Interviewer: The target is the ATP-dependent RNA helicase dbp10 from Mucor, possibly a single domain of it: MAHSNLPQPAIFNHVKHHYDELTTTLQPFLDRHAPNASKLTIDDDNVGRGLICAFANGSSKIEGVMLYLKKPEIQRYLEKQGYKCTPCPASTVIQCVMTNKSSSSLAKL

The starting nanobody, numbered sequentially rather than by an antibody scheme, is: QLQLVESGGGLVQAGGSMRLSCAASRNIDSYTMGWHRQAPGKQRELVAQIFLQAIHYADSVKGRFTISRDNTKNTVYLQMNSLKVEDTAVYYCAARSIETGKYYWGQGTQVTVSS

Backbone model:
């Protein structure tokens, strides 16, 4: 076996870097779509990814992105930014609505 | 009420190809669409799913199966190539509402792969 000092490949082949998902995927998605959204939804898929969608004001347009983040992690991140998140009845979906009148605080990022 | 109707199943020889279709009764833009399968005596398993540009395949079908959709026809497809006997199952179309998380299922279509 030629590999002497390398870590076992299986340990980190699929490790997700939580911080990188927030800065490279989630926050840019929010910056682009949240200002024109009436609500956001978050959910988990069957394969370990979180889904966040933005529902545009006054239209049927939906934008979404898959994340390597769990639903509770996404929810906590949104709540820190002023969203109020409530579960949908009889489902795994959580709906989040901005409650802060100074929503331009997102521009500080 | 979203309704899903699968078609395209049948008998095929191992190594062959088959395309399944799933017609939805309304617009599917706000749904995660997918294919699941259930072989006799086994639990139903996810085969593939698609939402926007995000696609996932089960490891057992990667490189052989392709999911796609045509939103103008409210239809989702599963192209199955290099079929194996172990792909024999009832294949179900599934839609999961992005807004509510509710699942909708078709009645299923039988795929039988003979050696």
């Amino acid at each position: 076996m030629a590999h002497s000092n390398l870590p076992q490949p299986a340990i980190f082949n699929h490790v997700k870097h939580h911080y990188d998902e927030l800065t490279t995927t989630l926050q840019p998605f929010l910056d682009r779509h949240a200002p024109n959204a009436s609500k956001l939804t978050i959910d988990d898929d069957n394969v370990g990814r979180g889904l966040i969608c933005a529902f545009a004001n006054g239209s049927s347009k939906i934008e979404g992105v898959m994340l390597y983040l769990k639903k509770p992690e996404i929810q906590r991140y949104l709540e820190k930014q002023g969203y109020k998140c409530t579960p949908c009845p009889a489902s795994t979906v959580i709906q989040c609505v901005m409650t802060n009148k100074s929503s331009s605080s997102l521009a500080k990022l | 009420q979203l309704q899903l109707v699968e078609s395209g199943g049948g008998l095929v020889q191992a190594g062959g190809s088959m395309r399944l279709s799933c017609a939805a009764s309304r617009n599917i833009d706000s749904y995660t669409m997918g294919w699941h399968r259930q072989a006799p005596g086994k639990q139903r398993e996810l085969v593939a799913q698609i939402f926007l540009q995000a696609i996932h395949y089960a490891d057992s079908v990667k490189g052989r199966f392709t999911i796609s959709r045509d939103n103008t026809k409210n239809t989702v497809y599963l192209q199955m190539n290099s079929l194996k006997v172990e792909d024999t199952a009832v294949y179900y179309c599934a839609a999961r509402s992005i807004e509510t998380g509710k699942y909708y299922w078709g009645q299923g279509t039988q795929v039988t792969v003979s050696s």

Designer: All structures and binding effects here are computed, not measured, and may be mistaken.

Interviewer: Does the binder mutation S30->L compromise recognition of the target?

Designer: Yes, predicted recognition is compromised. The binder's S30, in CDR1, only grazes target I62, and with leucine there the complex has no reliable pose. So slight a contact doesn't explain the loss. The starting design remains the parent, meaning the best design so far.

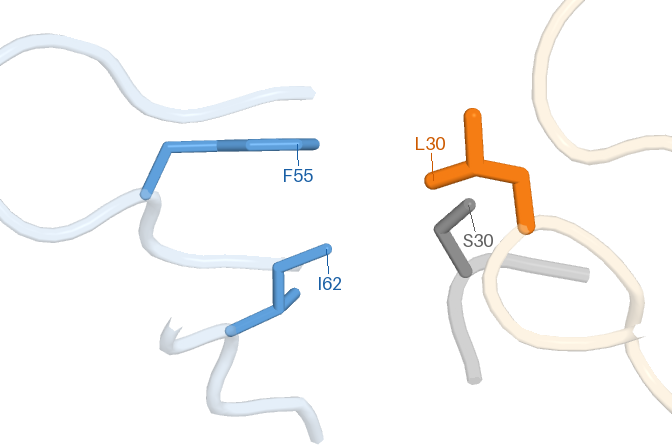
S30->L near target F55 and I62, with the old side chain in gray, the new one in orange and target residues in blue. These views use one predicted model apiece and draw its polar contacts as dashes; the text follows the consensus of the predictions, so the two can differ.

Interviewer: Characterise the binding outcome of E99->L.

Designer: Predicted binding is impaired. In CDR3, the binder's E99 rests against target K39 and F55 and forms a salt bridge with that lysine. The leucine variant cannot be placed with confidence, perhaps because this parent depends on the charge pair. Glutamate stays.

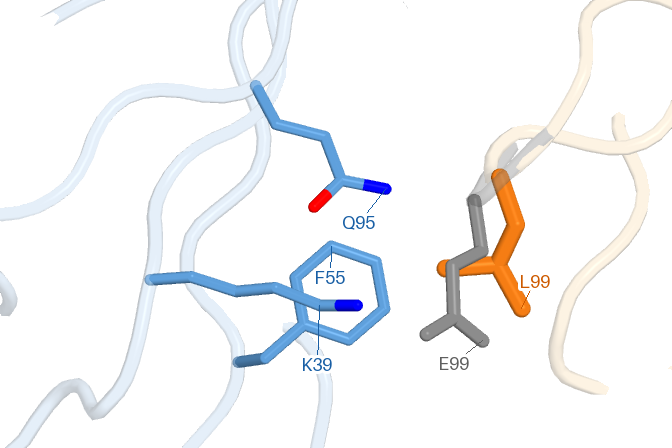
E99->L with target K39, F55 and Q95.

Interviewer: Is the G101->I variant predicted to improve on the parent?

Designer: No, it is a large step backward. The binder's G101, in CDR3, lightly brushes target D43, S91 and V93, and no convincing complex emerges with isoleucine. The loop may need glycine's small size or its freedom to adopt unusual backbone angles.

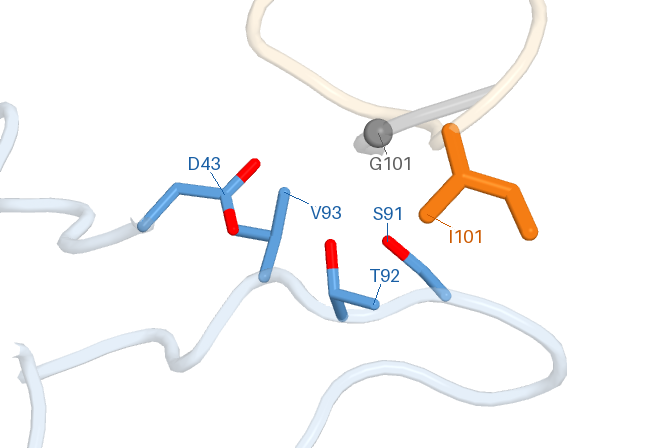
G101->I beside target D43, S91, T92 and V93.

Interviewer: How would R96->K change the interaction with the target?

Designer: It is predicted to strengthen it. At this CDR3 position, arginine and lysine both form a salt bridge with target D43 and a hydrogen bond to target T92, so the contacts don't account for the gain. Lysine's smaller charged tip may simply fit more comfortably. K96 joins the parent.

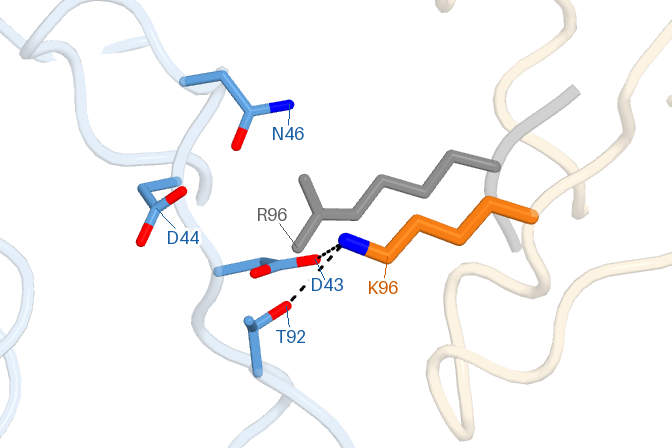
R96->K among target D43, D44, N46 and T92.

Interviewer: Compared with that parent, does the H56->D version have improved binding?

Designer: No, modelled binding is on a par. The binder's H56, in CDR2, lies against target V47. Aspartate instead makes a salt bridge with target R49 but sits near the negative target D45, so attraction and repulsion may cancel. Elsewhere, binder F51 trades target C53 for M66, which binder A54 lets go. Histidine stays.

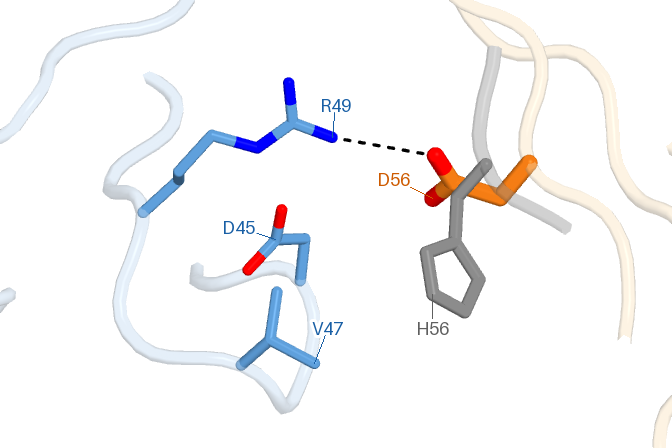
H56->D with target D45, V47 and R49.

Interviewer: With K96 in place, does E99->L make this a weaker binder?

Designer: Yes, a far weaker one in the prediction. Here the binder's E99 has its salt bridge to target K39, its packing against K39 and F55, and a backbone hydrogen bond to target Q95. Leucine again leaves no dependable pose, suggesting that the charge still helps to position CDR3 in this parent.

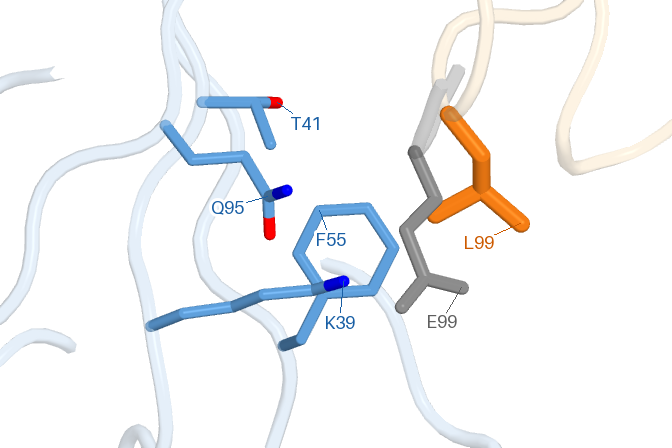
E99->L with target K39, T41, F55 and Q95.

Interviewer: Does G101->L compromise recognition?

Designer: Yes, predicted recognition is severely compromised. The binder's glycine just skims target S91 and V93, and the leucine variant has no trustworthy placement. Leucine branches farther from the backbone than isoleucine does yet also fares badly, so I infer a problem with bulk or lost flexibility. G101 stays.

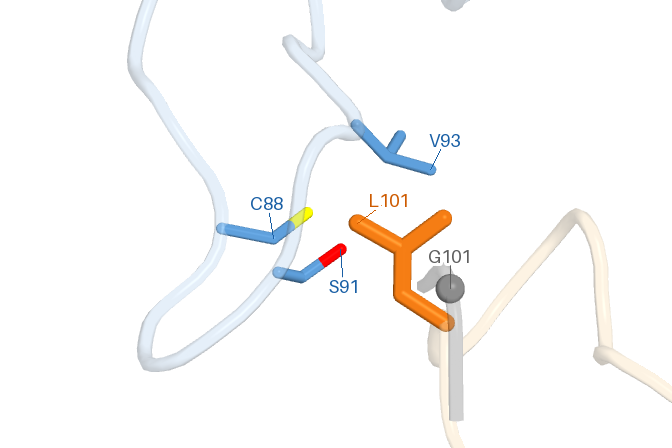
G101->L laid onto the parent's pose, near target C88, S91 and V93.

Interviewer: What is the binding outcome of I98->F?

Designer: Computed binding is about unchanged. The binder's I98, in CDR3, sits against C53 and F55 on a target strand. Phenylalanine keeps the C53 contact, loses F55 and adds a backbone hydrogen bond to target T41, while target M66 passes from binder A54 to F51. It looks like an even exchange, and the parent keeps isoleucine.

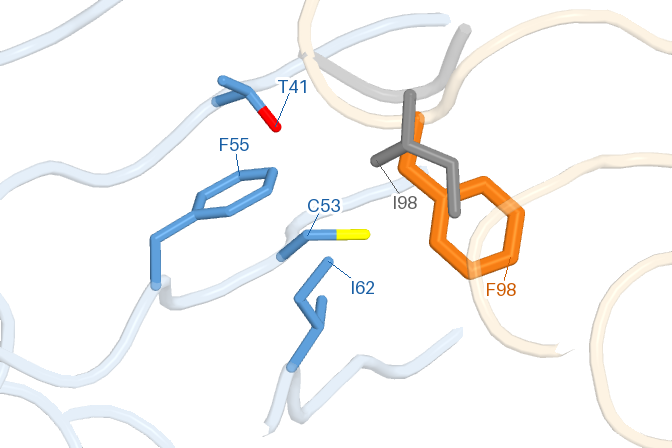
I98->F with target T41, C53, F55 and I62.

Interviewer: Is A54->F predicted to be an improvement on the parent?

Designer: Yes, an improvement. The binder's A54, in CDR2, touches only target M66, whereas phenylalanine spreads across target G64, V65 and M66. Because glycine has no side chain, that stretch of strand plausibly leaves room for a flat ring to bury more surface. F54 is carried forward.

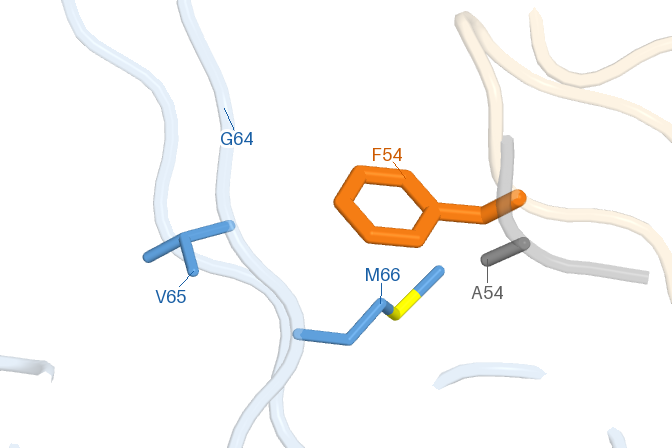
A54->F beside target G64, V65 and M66.

Interviewer: How would K96->H change the interaction?

Designer: It is expected to weaken it greatly. The binder's K96 pairs with target D43 and hydrogen bonds to target T92, and with histidine the binding arrangement becomes uncertain. Histidine is shorter than lysine or arginine and mostly uncharged at neutral pH, so this site probably needs reach and positive charge. Lysine remains.

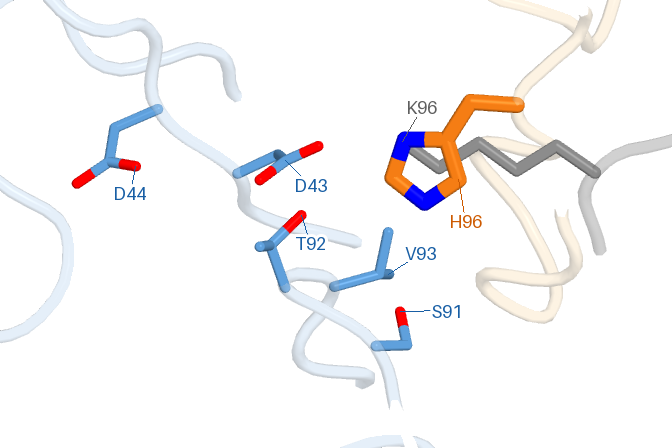
K96->H among target D43, D44, S91, T92 and V93.

Interviewer: Does the S97->Y + E99->M version bind better than the parent?

Designer: No, predicted binding declines. In CDR3, the binder's S97 is in faint contact with target V93, and tyrosine finds no consistent partner. Binder M99 retains the packing against target K39 and F55 and the backbone bond to Q95, and also leans on Q95, but loses the salt bridge. Either mutation could be responsible, and neither is kept.

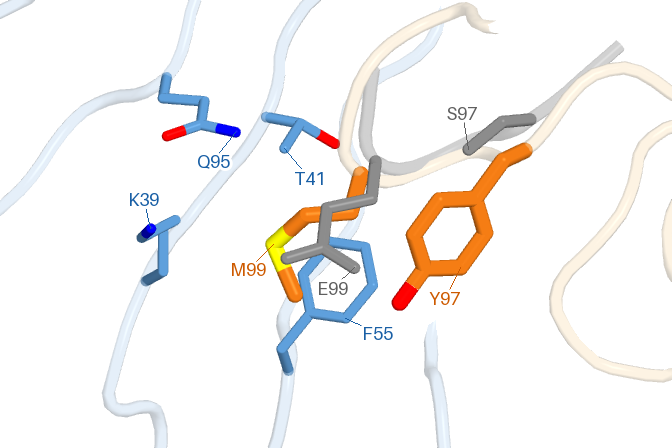
S97->Y + E99->M with target K39, T41, F55 and Q95.

Interviewer: Does F51->A make this a weaker binder?

Designer: Not weaker; it is predicted to be stronger, in fact. The binder's F51, in CDR2, presses against target L51 and C53, while alanine scarcely reaches L51. Its neighbours gain, though: binder L52 now meets target I62, and binder F54 meets target L51. Removing one ring may let the loop settle around the other. A51 enters the parent.

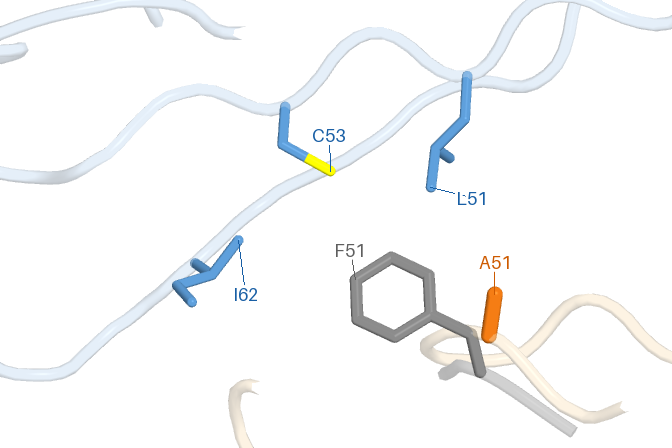
F51->A near target L51, C53 and I62.

Interviewer: On this parent, does E99->L compromise recognition?

Designer: No, predicted recognition is essentially unaffected. Binder L99 gives up target K39 but keeps the packing against target F55 and the backbone bond to target Q95. The same mutation is harmful in earlier parents, so the reshaped CDR2 may now hold the binder well enough to spare the salt bridge. With no gain, the parent retains E99.

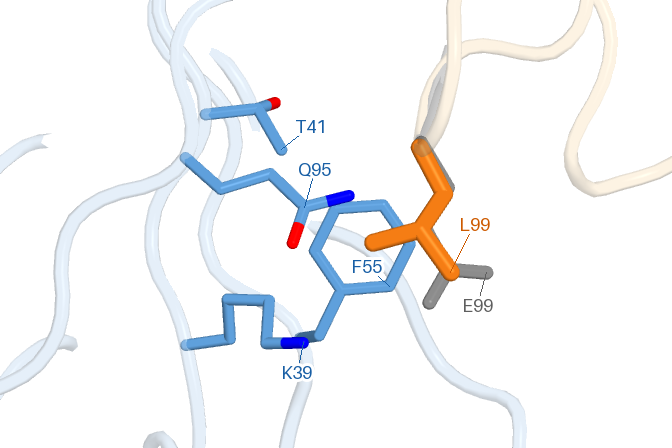
E99->L beside target K39, T41, F55 and Q95.

Interviewer: Characterise the binding outcome of H56->T + E99->L.

Designer: Predicted binding improves. Where the binder's H56 contacts only target V47, threonine nestles against target D45 and V47 and hydrogen bonds to D45 and R49. Binder L99 again loses target K39 while holding F55 and Q95. Binder I55 gains a backbone hydrogen bond to target R49, and binder L52 leaves target G64.

Since E99->L alone is neutral on this parent, the gain points to T56, although it is never tried without L99. A small, neutral hydroxyl can both donate and accept hydrogen bonds, which may suit this loop of mixed charge better than aspartate or the bulkier histidine does. Both mutations are carried forward.

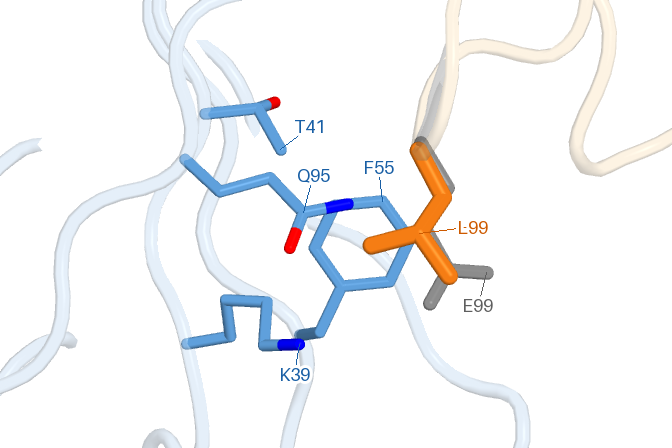
The E99->L mutation of this round, with target K39, T41, F55 and Q95.

Interviewer: Is L52->R + F54->I predicted to improve on the parent?

Designer: No, it is a major step backward. In CDR2, the binder's L52 rests on target I62, and its F54 covers target L51, G64, V65 and M66. The double mutant has no credible docked position. A charge beside this nonpolar patch could be costly, as could losing the broad ring, but this round cannot separate them. Neither is kept.

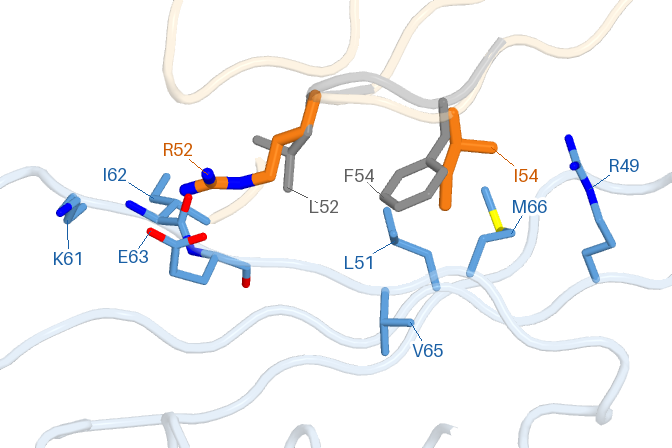
L52->R + F54->I laid onto the parent's pose, with target R49, L51, K61, I62, E63, V65 and M66.

Interviewer: How would I55->Q change the interaction?

Designer: By the prediction, it likely wouldn't change it. This CDR2 residue makes a backbone hydrogen bond to target R49 as either isoleucine or glutamine, which suggests that the side chain matters little. Binder L52 regains target G64 without evident benefit, and I55 stays.

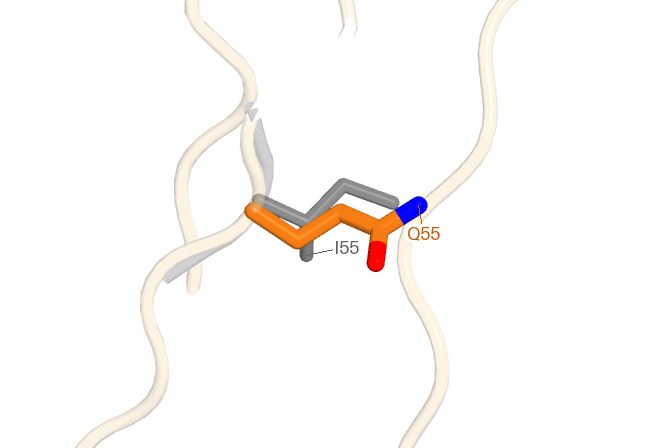
I55->Q, with no target residue close enough to be drawn.

Interviewer: Which design ranks best overall?

Designer: The one carrying F51->A + A54->F + H56->T + R96->K + E99->L. It is predicted to bind far better than the start, and its interface is modelled with confidence. Its sequence is: QLQLVESGGGLVQAGGSMRLSCAASRNIDSYTMGWHRQAPGKQRELVAQIALQFITYADSVKGRFTISRDNTKNTVYLQMNSLKVEDTAVYYCAAKSILTGKYYWGQGTQVTVSS

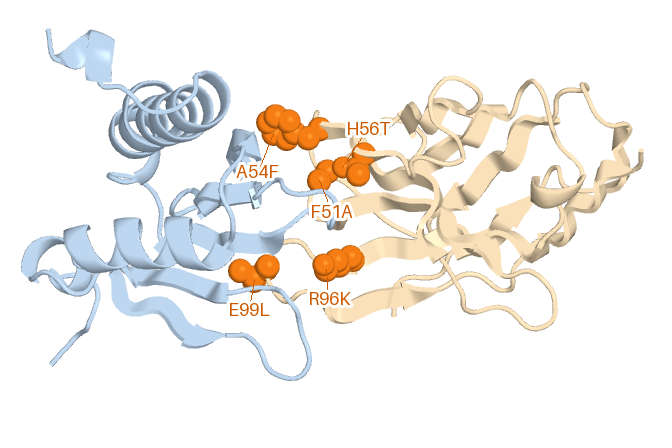
The whole final complex, with the target in pale blue, the binder in pale orange and the side chains that differ from the start as orange spheres.

Interviewer: What does this target want from a binder?

Designer: The predictions favor an interface carried by CDR2 and CDR3. In CDR2, they favor an aromatic ring at 54 over target L51 and G64 to M66, accompanied by a small residue at 51. Leucine at 52 covers target I62, and a small, neutral hydroxyl at 56 engages target D45 and R49. Position 55 bonds through the backbone and tolerates glutamine.

In CDR3, they favor a long, positive side chain at 96, preferably lysine, for target D43 and T92, and a hydrophobic one at 98 near target C53. Position 99 lies against target F55, while backbone hydrogen bonds tie it to target Q95 and binder T100 to target S91. Glutamate is the safer choice at 99, with leucine tolerated only in the designs with the reshaped CDR2.

The predictions argue against bulky replacements for the binder's G101, histidine at 96 and leucine at 30, and against the pairs S97->Y + E99->M and L52->R + F54->I.